# Mutant series for a minibinder against a HEAT repeat protein

The target is a HEAT repeat domain-containing protein from Verrucomicrobiales.

Target sequence: MSLWRREASERLPELQNIIASRLVDSPMMLWIELNIKFEKLSKSQPPPIDLLRRIWRYCEWSLQHGSPEVQTAAALGFCEHLIQTPERAALLPQIMSSADYIGLRKLMEYHHSPAEVDEWSRKLWPKRIGR

Starting binder sequence: SFLLELLDEFGVDDPTVAAAFVRTYKIEREVDRALASGDTSQRPDLLELLDDSKDYAVFVTAMAGYPAEVRDALVGRAEELQDRLRA

All structures and binding outcomes here are computed predictions, not measurements.

## 1. Mutant M63R

Provided M63R is present, the binder's hold on the target is predicted to loosen. Met63, on binder helix 3, rests against target His111 and His112 and makes a backbone hydrogen bond to His111. Arginine keeps only the packing with His111, which suggests a poorer fit beside these histidines. The starting binder remains the best design so far.

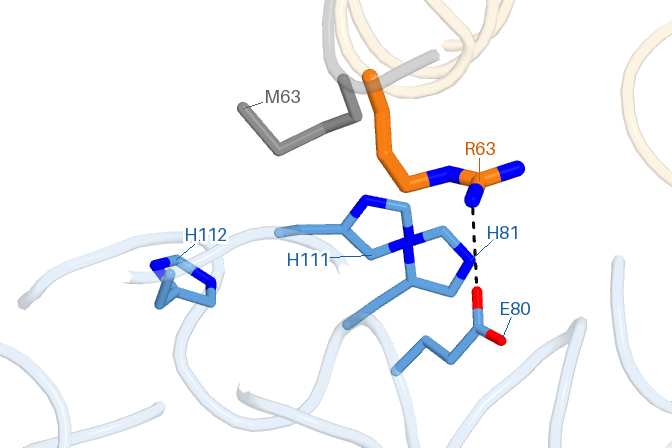
M63R near target Glu80, His81, His111 and His112, with the old side chain gray, the new one orange and target residues blue. These views use one predicted model apiece and draw its polar contacts as dashes; some don't hold up in repeat predictions, and the text doesn't count them.

## 2. Mutant F59R

When introduced into this binder, F59R improves predicted binding. Phe59, on helix 3, lies against target His81 and Gln84. Arginine keeps the Gln84 contact and forms a salt bridge with target Glu39, although it also approaches the positive Lys43. A long polar side chain may suit this polar patch better than an aromatic ring.

Other shifts could contribute. Binder Thr16 leaves target Ile32 and Leu76 to hydrogen-bond with His81, while binder Met63 loses its backbone bond. F59R is carried forward.

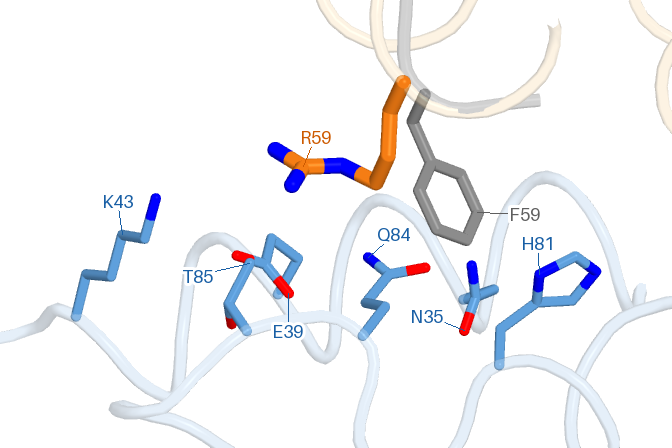
F59R with target Glu39, Lys43, His81 and Gln84.

## 3. Mutant D52Y

Against the best design so far, the D52Y mutant's predicted binding is judged far worse. Asp52, on helix 3, touches target Ile36 and forms a salt bridge with Lys40. Tyrosine hydrogen-bonds to that lysine but gives up the charge pairing and the Ile36 contact, and binder Thr16 loses its bond to target His81. A bulky neutral ring appears to be a poor substitute for the small acid, so Asp52 stays.

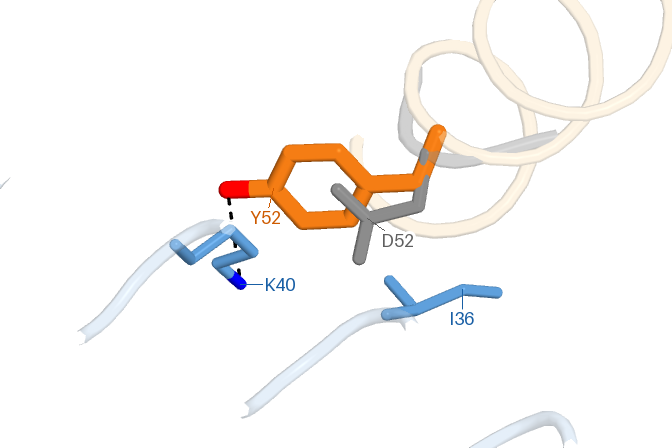
D52Y beside target Ile36 and Lys40.

## 4. Mutant Y25H, A73V

For Y25H with A73V, predicted affinity is classed as improved. Binder position 25 is on helix 2 and position 73 on helix 4, and neither touches the target consistently before or after. At the interface, binder Thr16 loses its hydrogen bond to target His81. The contacts do not explain the gain, and neither change can be credited alone. Both are carried forward.

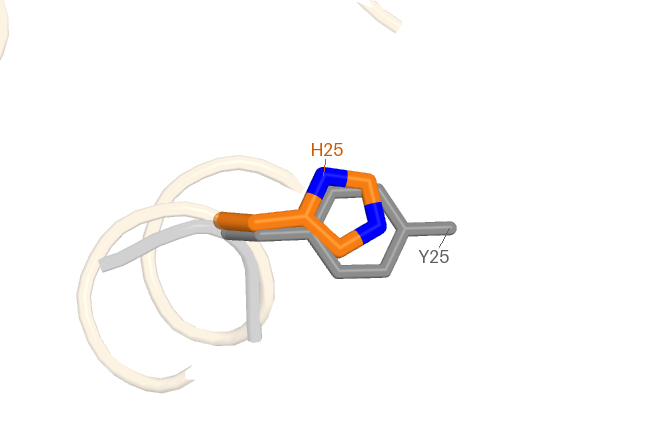
Y25H, with no target residue close enough to be drawn.

## 5. Mutant K26H

For K26H, the computed binding verdict is neutral. Lys26, on helix 2, forms a salt bridge with target Asp25 and leans on Met29. Histidine instead hydrogen-bonds to Asp25 and lies against target Leu23, while binder Val22 picks up the Met29 contact. The new interactions seem to make up for the lost ones. With no gain, Lys26 is kept.

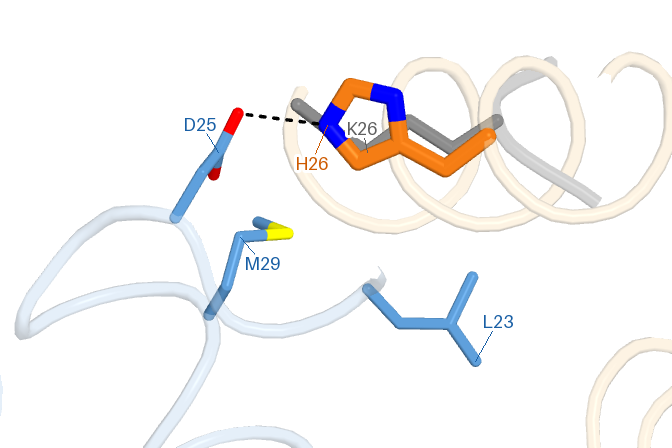
K26H among target Leu23, Asp25 and Met29.

## 6. Mutant K26E

Following K26E, predicted affinity decreases relative to the best design so far. The salt bridge to target Asp25 and the contact with Met29 disappear, and glutamate only grazes target Leu23. Unlike histidine, it offers Asp25 no replacement bond, and its negative charge is probably unwelcome beside that acid. The change is dropped.

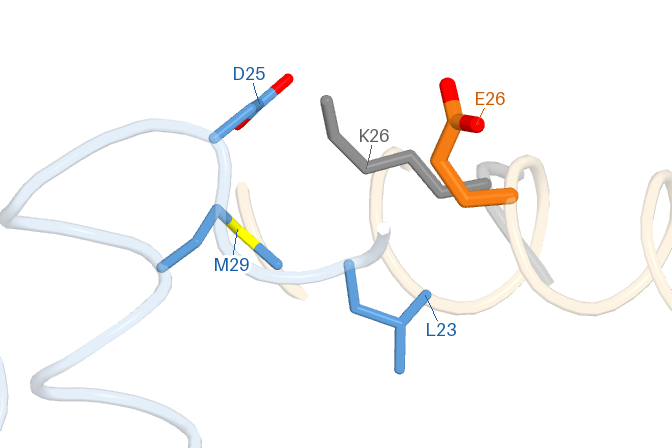
K26E with target Leu23, Asp25 and Met29.

## 7. Mutant D52Q

With D52Q present, the binder's hold is expected to loosen sharply. Glutamine still touches target Ile36 but no longer engages Lys40. Tyrosine and glutamine differ greatly in shape, yet both remove the negative charge and both cost a great deal, which points to the salt bridge as the important feature. Binder Asp52 is retained.

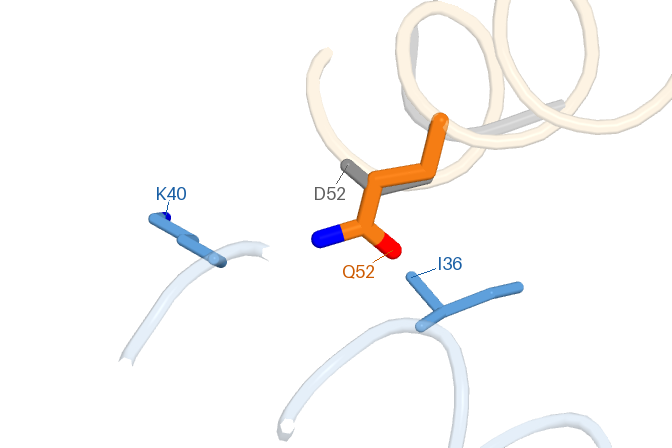
D52Q next to target Ile36 and Lys40.

## 8. Mutant M63E

Introducing M63E improves modelled binding to the target. In the best design so far, Met63 simply rests against target Gln84 and His111. Glutamate keeps these contacts, extends to target His81 and His112, and hydrogen-bonds with His81, Gln84 and His112. Its carboxylate is a good acceptor, which plausibly suits this cluster of histidine and amide donors.

Elsewhere, binder Asp14 gains a hydrogen bond to target His111, and binder Thr16 bonds to target His81 and the backbone of Leu76. Binder Arg59 loses both its salt bridge to target Glu39 and its closeness to Lys43, so that bridge appears dispensable. M63E is carried forward.

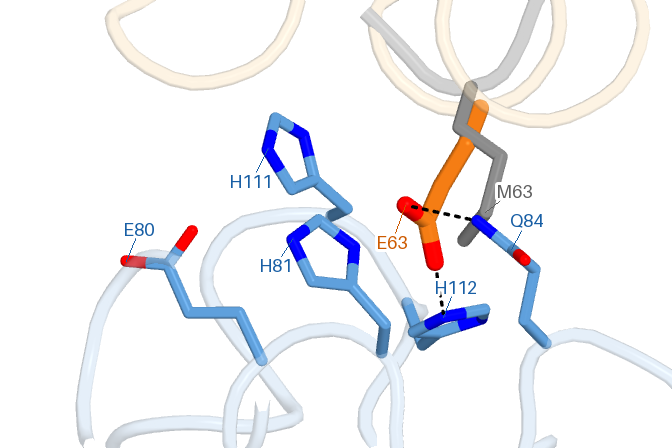
M63E among target His81, Gln84, His111 and His112.

## 9. Mutant P15Y, R23K

The mutant combining P15Y and R23K is compared with the best design so far, and its computed binding is far worse. Both positions lie on helix 2. Tyr15 keeps proline's contact with target Leu76 and adds Met28. Lys23 preserves the salt bridge to target Glu33 and the contact with Ile36, but lacks arginine's packing against Met29 and Glu33.

Binder Asp14 and Thr16 lose their hydrogen bonds to the target, although Arg59 regains its bridge to target Glu39. Removing a rigid proline may unsettle its neighbors, but the two changes cannot be judged separately. Neither is kept.

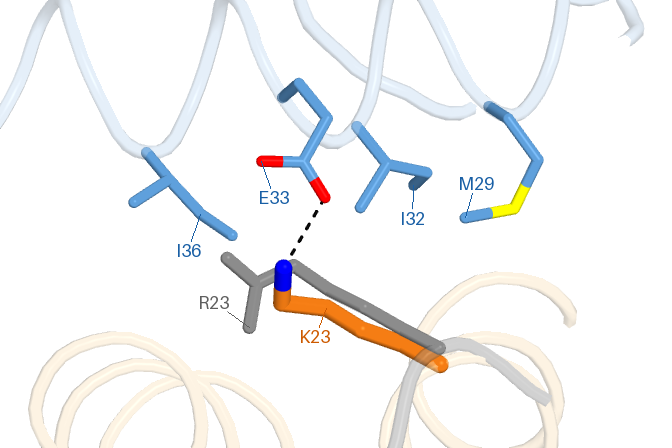
R23K with target Met29, Ile32, Glu33 and Ile36.

## 10. Mutant E30L

Predicted affinity for E30L is classed as compromised. Glu30, on helix 2, forms a salt bridge with Arg22 in a target loop. Leucine trades this for a nonpolar contact with target Leu23, which apparently does not repay the lost charge pair. Glu30 stays.

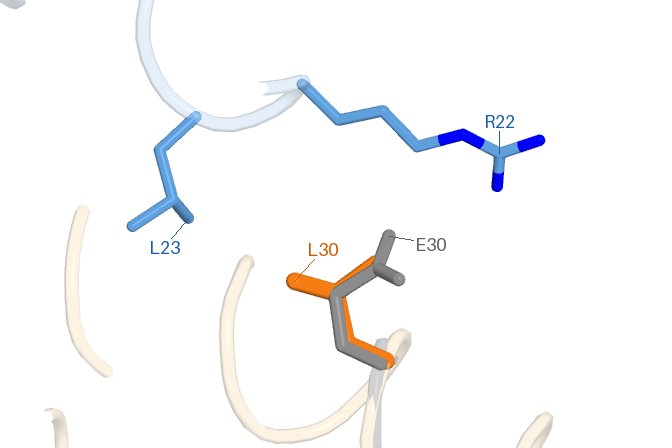
E30L beside target Arg22 and Leu23.

## 11. Mutant T16H, K26R

For T16H together with K26R, the modelled binding verdict is strongly unfavorable. On helix 2, His16 keeps threonine's hydrogen bond to the backbone of target Leu76. It gives up target His81, bonding instead to Glu80 and lying against Leu76 and Tyr110. Binder Arg26 maintains the salt bridge to target Asp25 but loses lysine's packing with Leu23 and Met29.

Binder Asp14 also loses its bond to target His111, and binder Ala19 parts from target Ile32. The larger side chains may disturb how the helix sits, though neither is tested alone. Both changes are discarded.

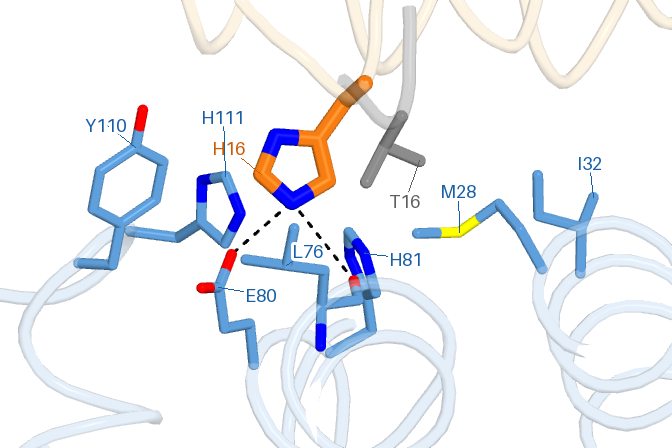
T16H near target Leu76, Glu80, His81 and Tyr110.

## 12. Mutant E63V

After E63V, computed affinity decreases, with the best design so far as reference. Valine's short nonpolar side chain cannot reproduce glutamate's hydrogen bonds to target His81, Gln84 and His112, and it touches only His111. The bonds from binder Asp14 to target His111 and from binder Arg59 to target Gln84 also go. Packing alone seems insufficient here, and Glu63 is kept.

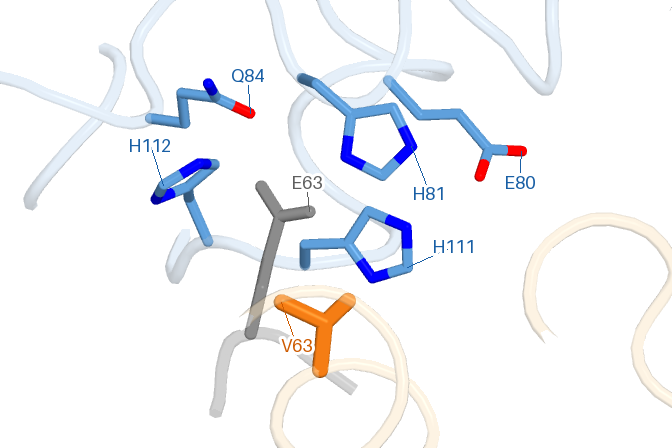
E63V with target His81, Gln84, His111 and His112.

## 13. Mutant R33Y

Provided R33Y is present, the binder's grip on the target is predicted to hold. Arg33, on helix 2, sits near the similarly charged target Arg22. Tyrosine removes this pairing but makes no lasting contact of its own, and binder Lys26 slips off target Leu23. The repulsion may be mild, or its relief may be offset by the lost packing. The change is not adopted.

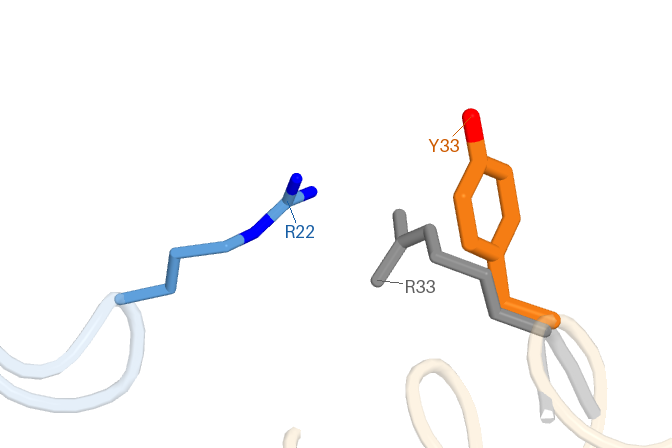
R33Y near target Arg22.

## 14. Mutant Y56H

When introduced into this binder, Y56H has essentially no effect on predicted binding. Tyr56, on helix 3, covers target Ile32 and Ile36, whereas the smaller histidine reaches only Ile36. Binder Arg59 also ceases to lie near the positive target Arg88. The position appears to tolerate a smaller ring, but Tyr56 stays.

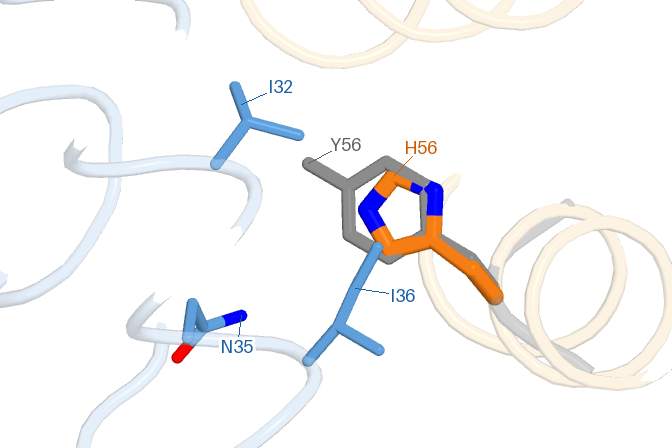
Y56H beside target Ile32, Asn35 and Ile36.

## 15. Mutant E63R

Set against the best design so far, the E63R mutant is judged far worse in predicted binding. Arginine lies against target His111 and bonds to its backbone, but glutamate's hydrogen bonds to His81, Gln84 and His112 are gone. Binder Asp14 loses its bond to target His111, and binder Thr16 separates from target His81. As in the first mutant, a long positive donor seems mismatched to this site. Glu63 is retained.

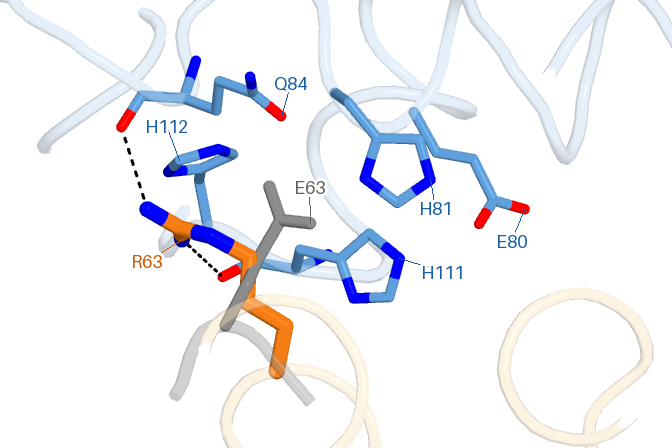
E63R among target His81, Gln84, His111 and His112.

## 16. Mutant R59S, E63R

For R59S with E63R, modelled affinity is classed as severely compromised. Binder Arg59 lies along target Glu39 and hydrogen-bonds to Gln84, which serine scarcely reaches. Binder Arg63 keeps only the packing with target His111, and the hydrogen bonds from binder Asp14 and Thr16 vanish. Since E63R is very costly alone, the effect of R59S remains unclear. Neither change is kept.

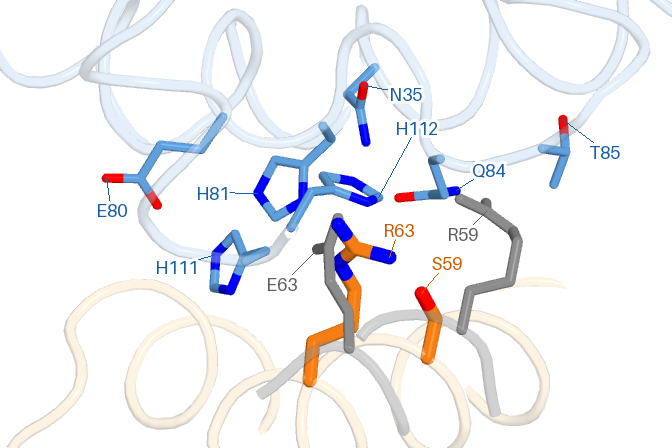
R59S and E63R with target His81, Gln84, His111 and His112.

## 17. Mutant K26F

For K26F, the predicted binding verdict is strongly unfavorable. Binder Lys26 pairs with target Asp25 while resting against Leu23 and Met29. The mutant cannot be placed reliably on the target, so its contacts are unknown. Phenylalanine's side chain can offer Asp25 neither a charge nor a hydrogen bond, which may explain why it fares so much worse than histidine. Lys26 stays.

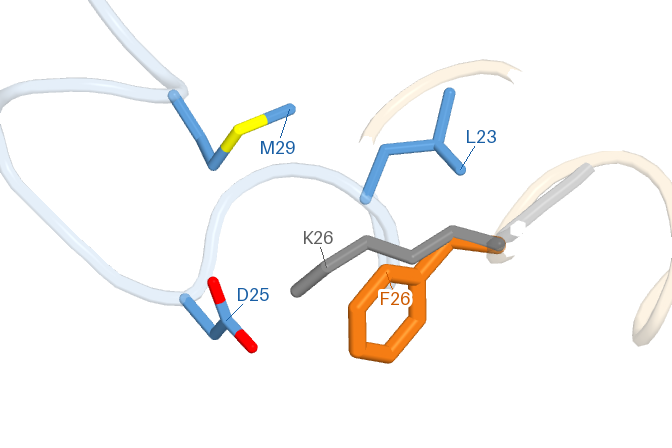
K26F laid onto the earlier design's pose, with target Leu23, Asp25 and Met29.

## Final design and what the target wants

The best design overall is mutant 8, which carries Y25H, F59R, M63E and A73V. Its predicted binding is far better than that of the starting binder, and its interface is modelled with confidence.

Final binder sequence: SFLLELLDEFGVDDPTVAAAFVRTHKIEREVDRALASGDTSQRPDLLELLDDSKDYAVRVTAEAGYPAEVRDVLVGRAEELQDRLRA

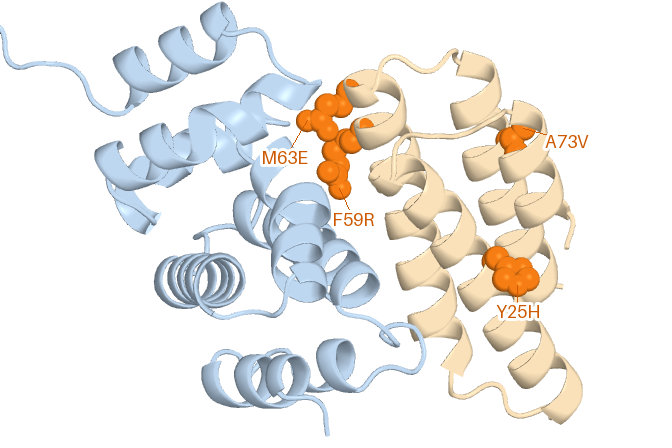
The final complex, with the target pale blue, the binder pale orange and side chains that differ from the start as orange spheres.

The predictions favor a binder whose helices 2 and 3 combine nonpolar packing with well-matched polar partners. On helix 3, the clearest preferences are for acids: aspartate at 52 to pair with target Lys40, and glutamate at 63 to bond with target His81, Gln84 and His112. Arginine is preferred to phenylalanine at 59, near target Gln84, while either tyrosine or histidine serves at 56, over target Ile36.

On helix 2, they favor glutamate at 30 opposite target Arg22, and a side chain at 26 that can bond to target Asp25 while packing nearby, as lysine and histidine do. Binder Asp14, Pro15, Thr16 and Arg23 also make contacts that look worth preserving, although none is changed in isolation. The same holds for binder Ala19 against target Ile32, and binder Ile27 and Leu49 against target Leu23. His25 and Val73 are favored as a pair in the binder, for reasons the contacts do not reveal.

The predictions argue against tyrosine or glutamine at binder position 52, arginine or valine at 63, glutamate or phenylalanine at 26, and leucine at 30. They also disfavor P15Y with R23K, and T16H with K26R. Across these mutants, a new contact seldom makes up for breaking a well-placed salt bridge or hydrogen-bond network.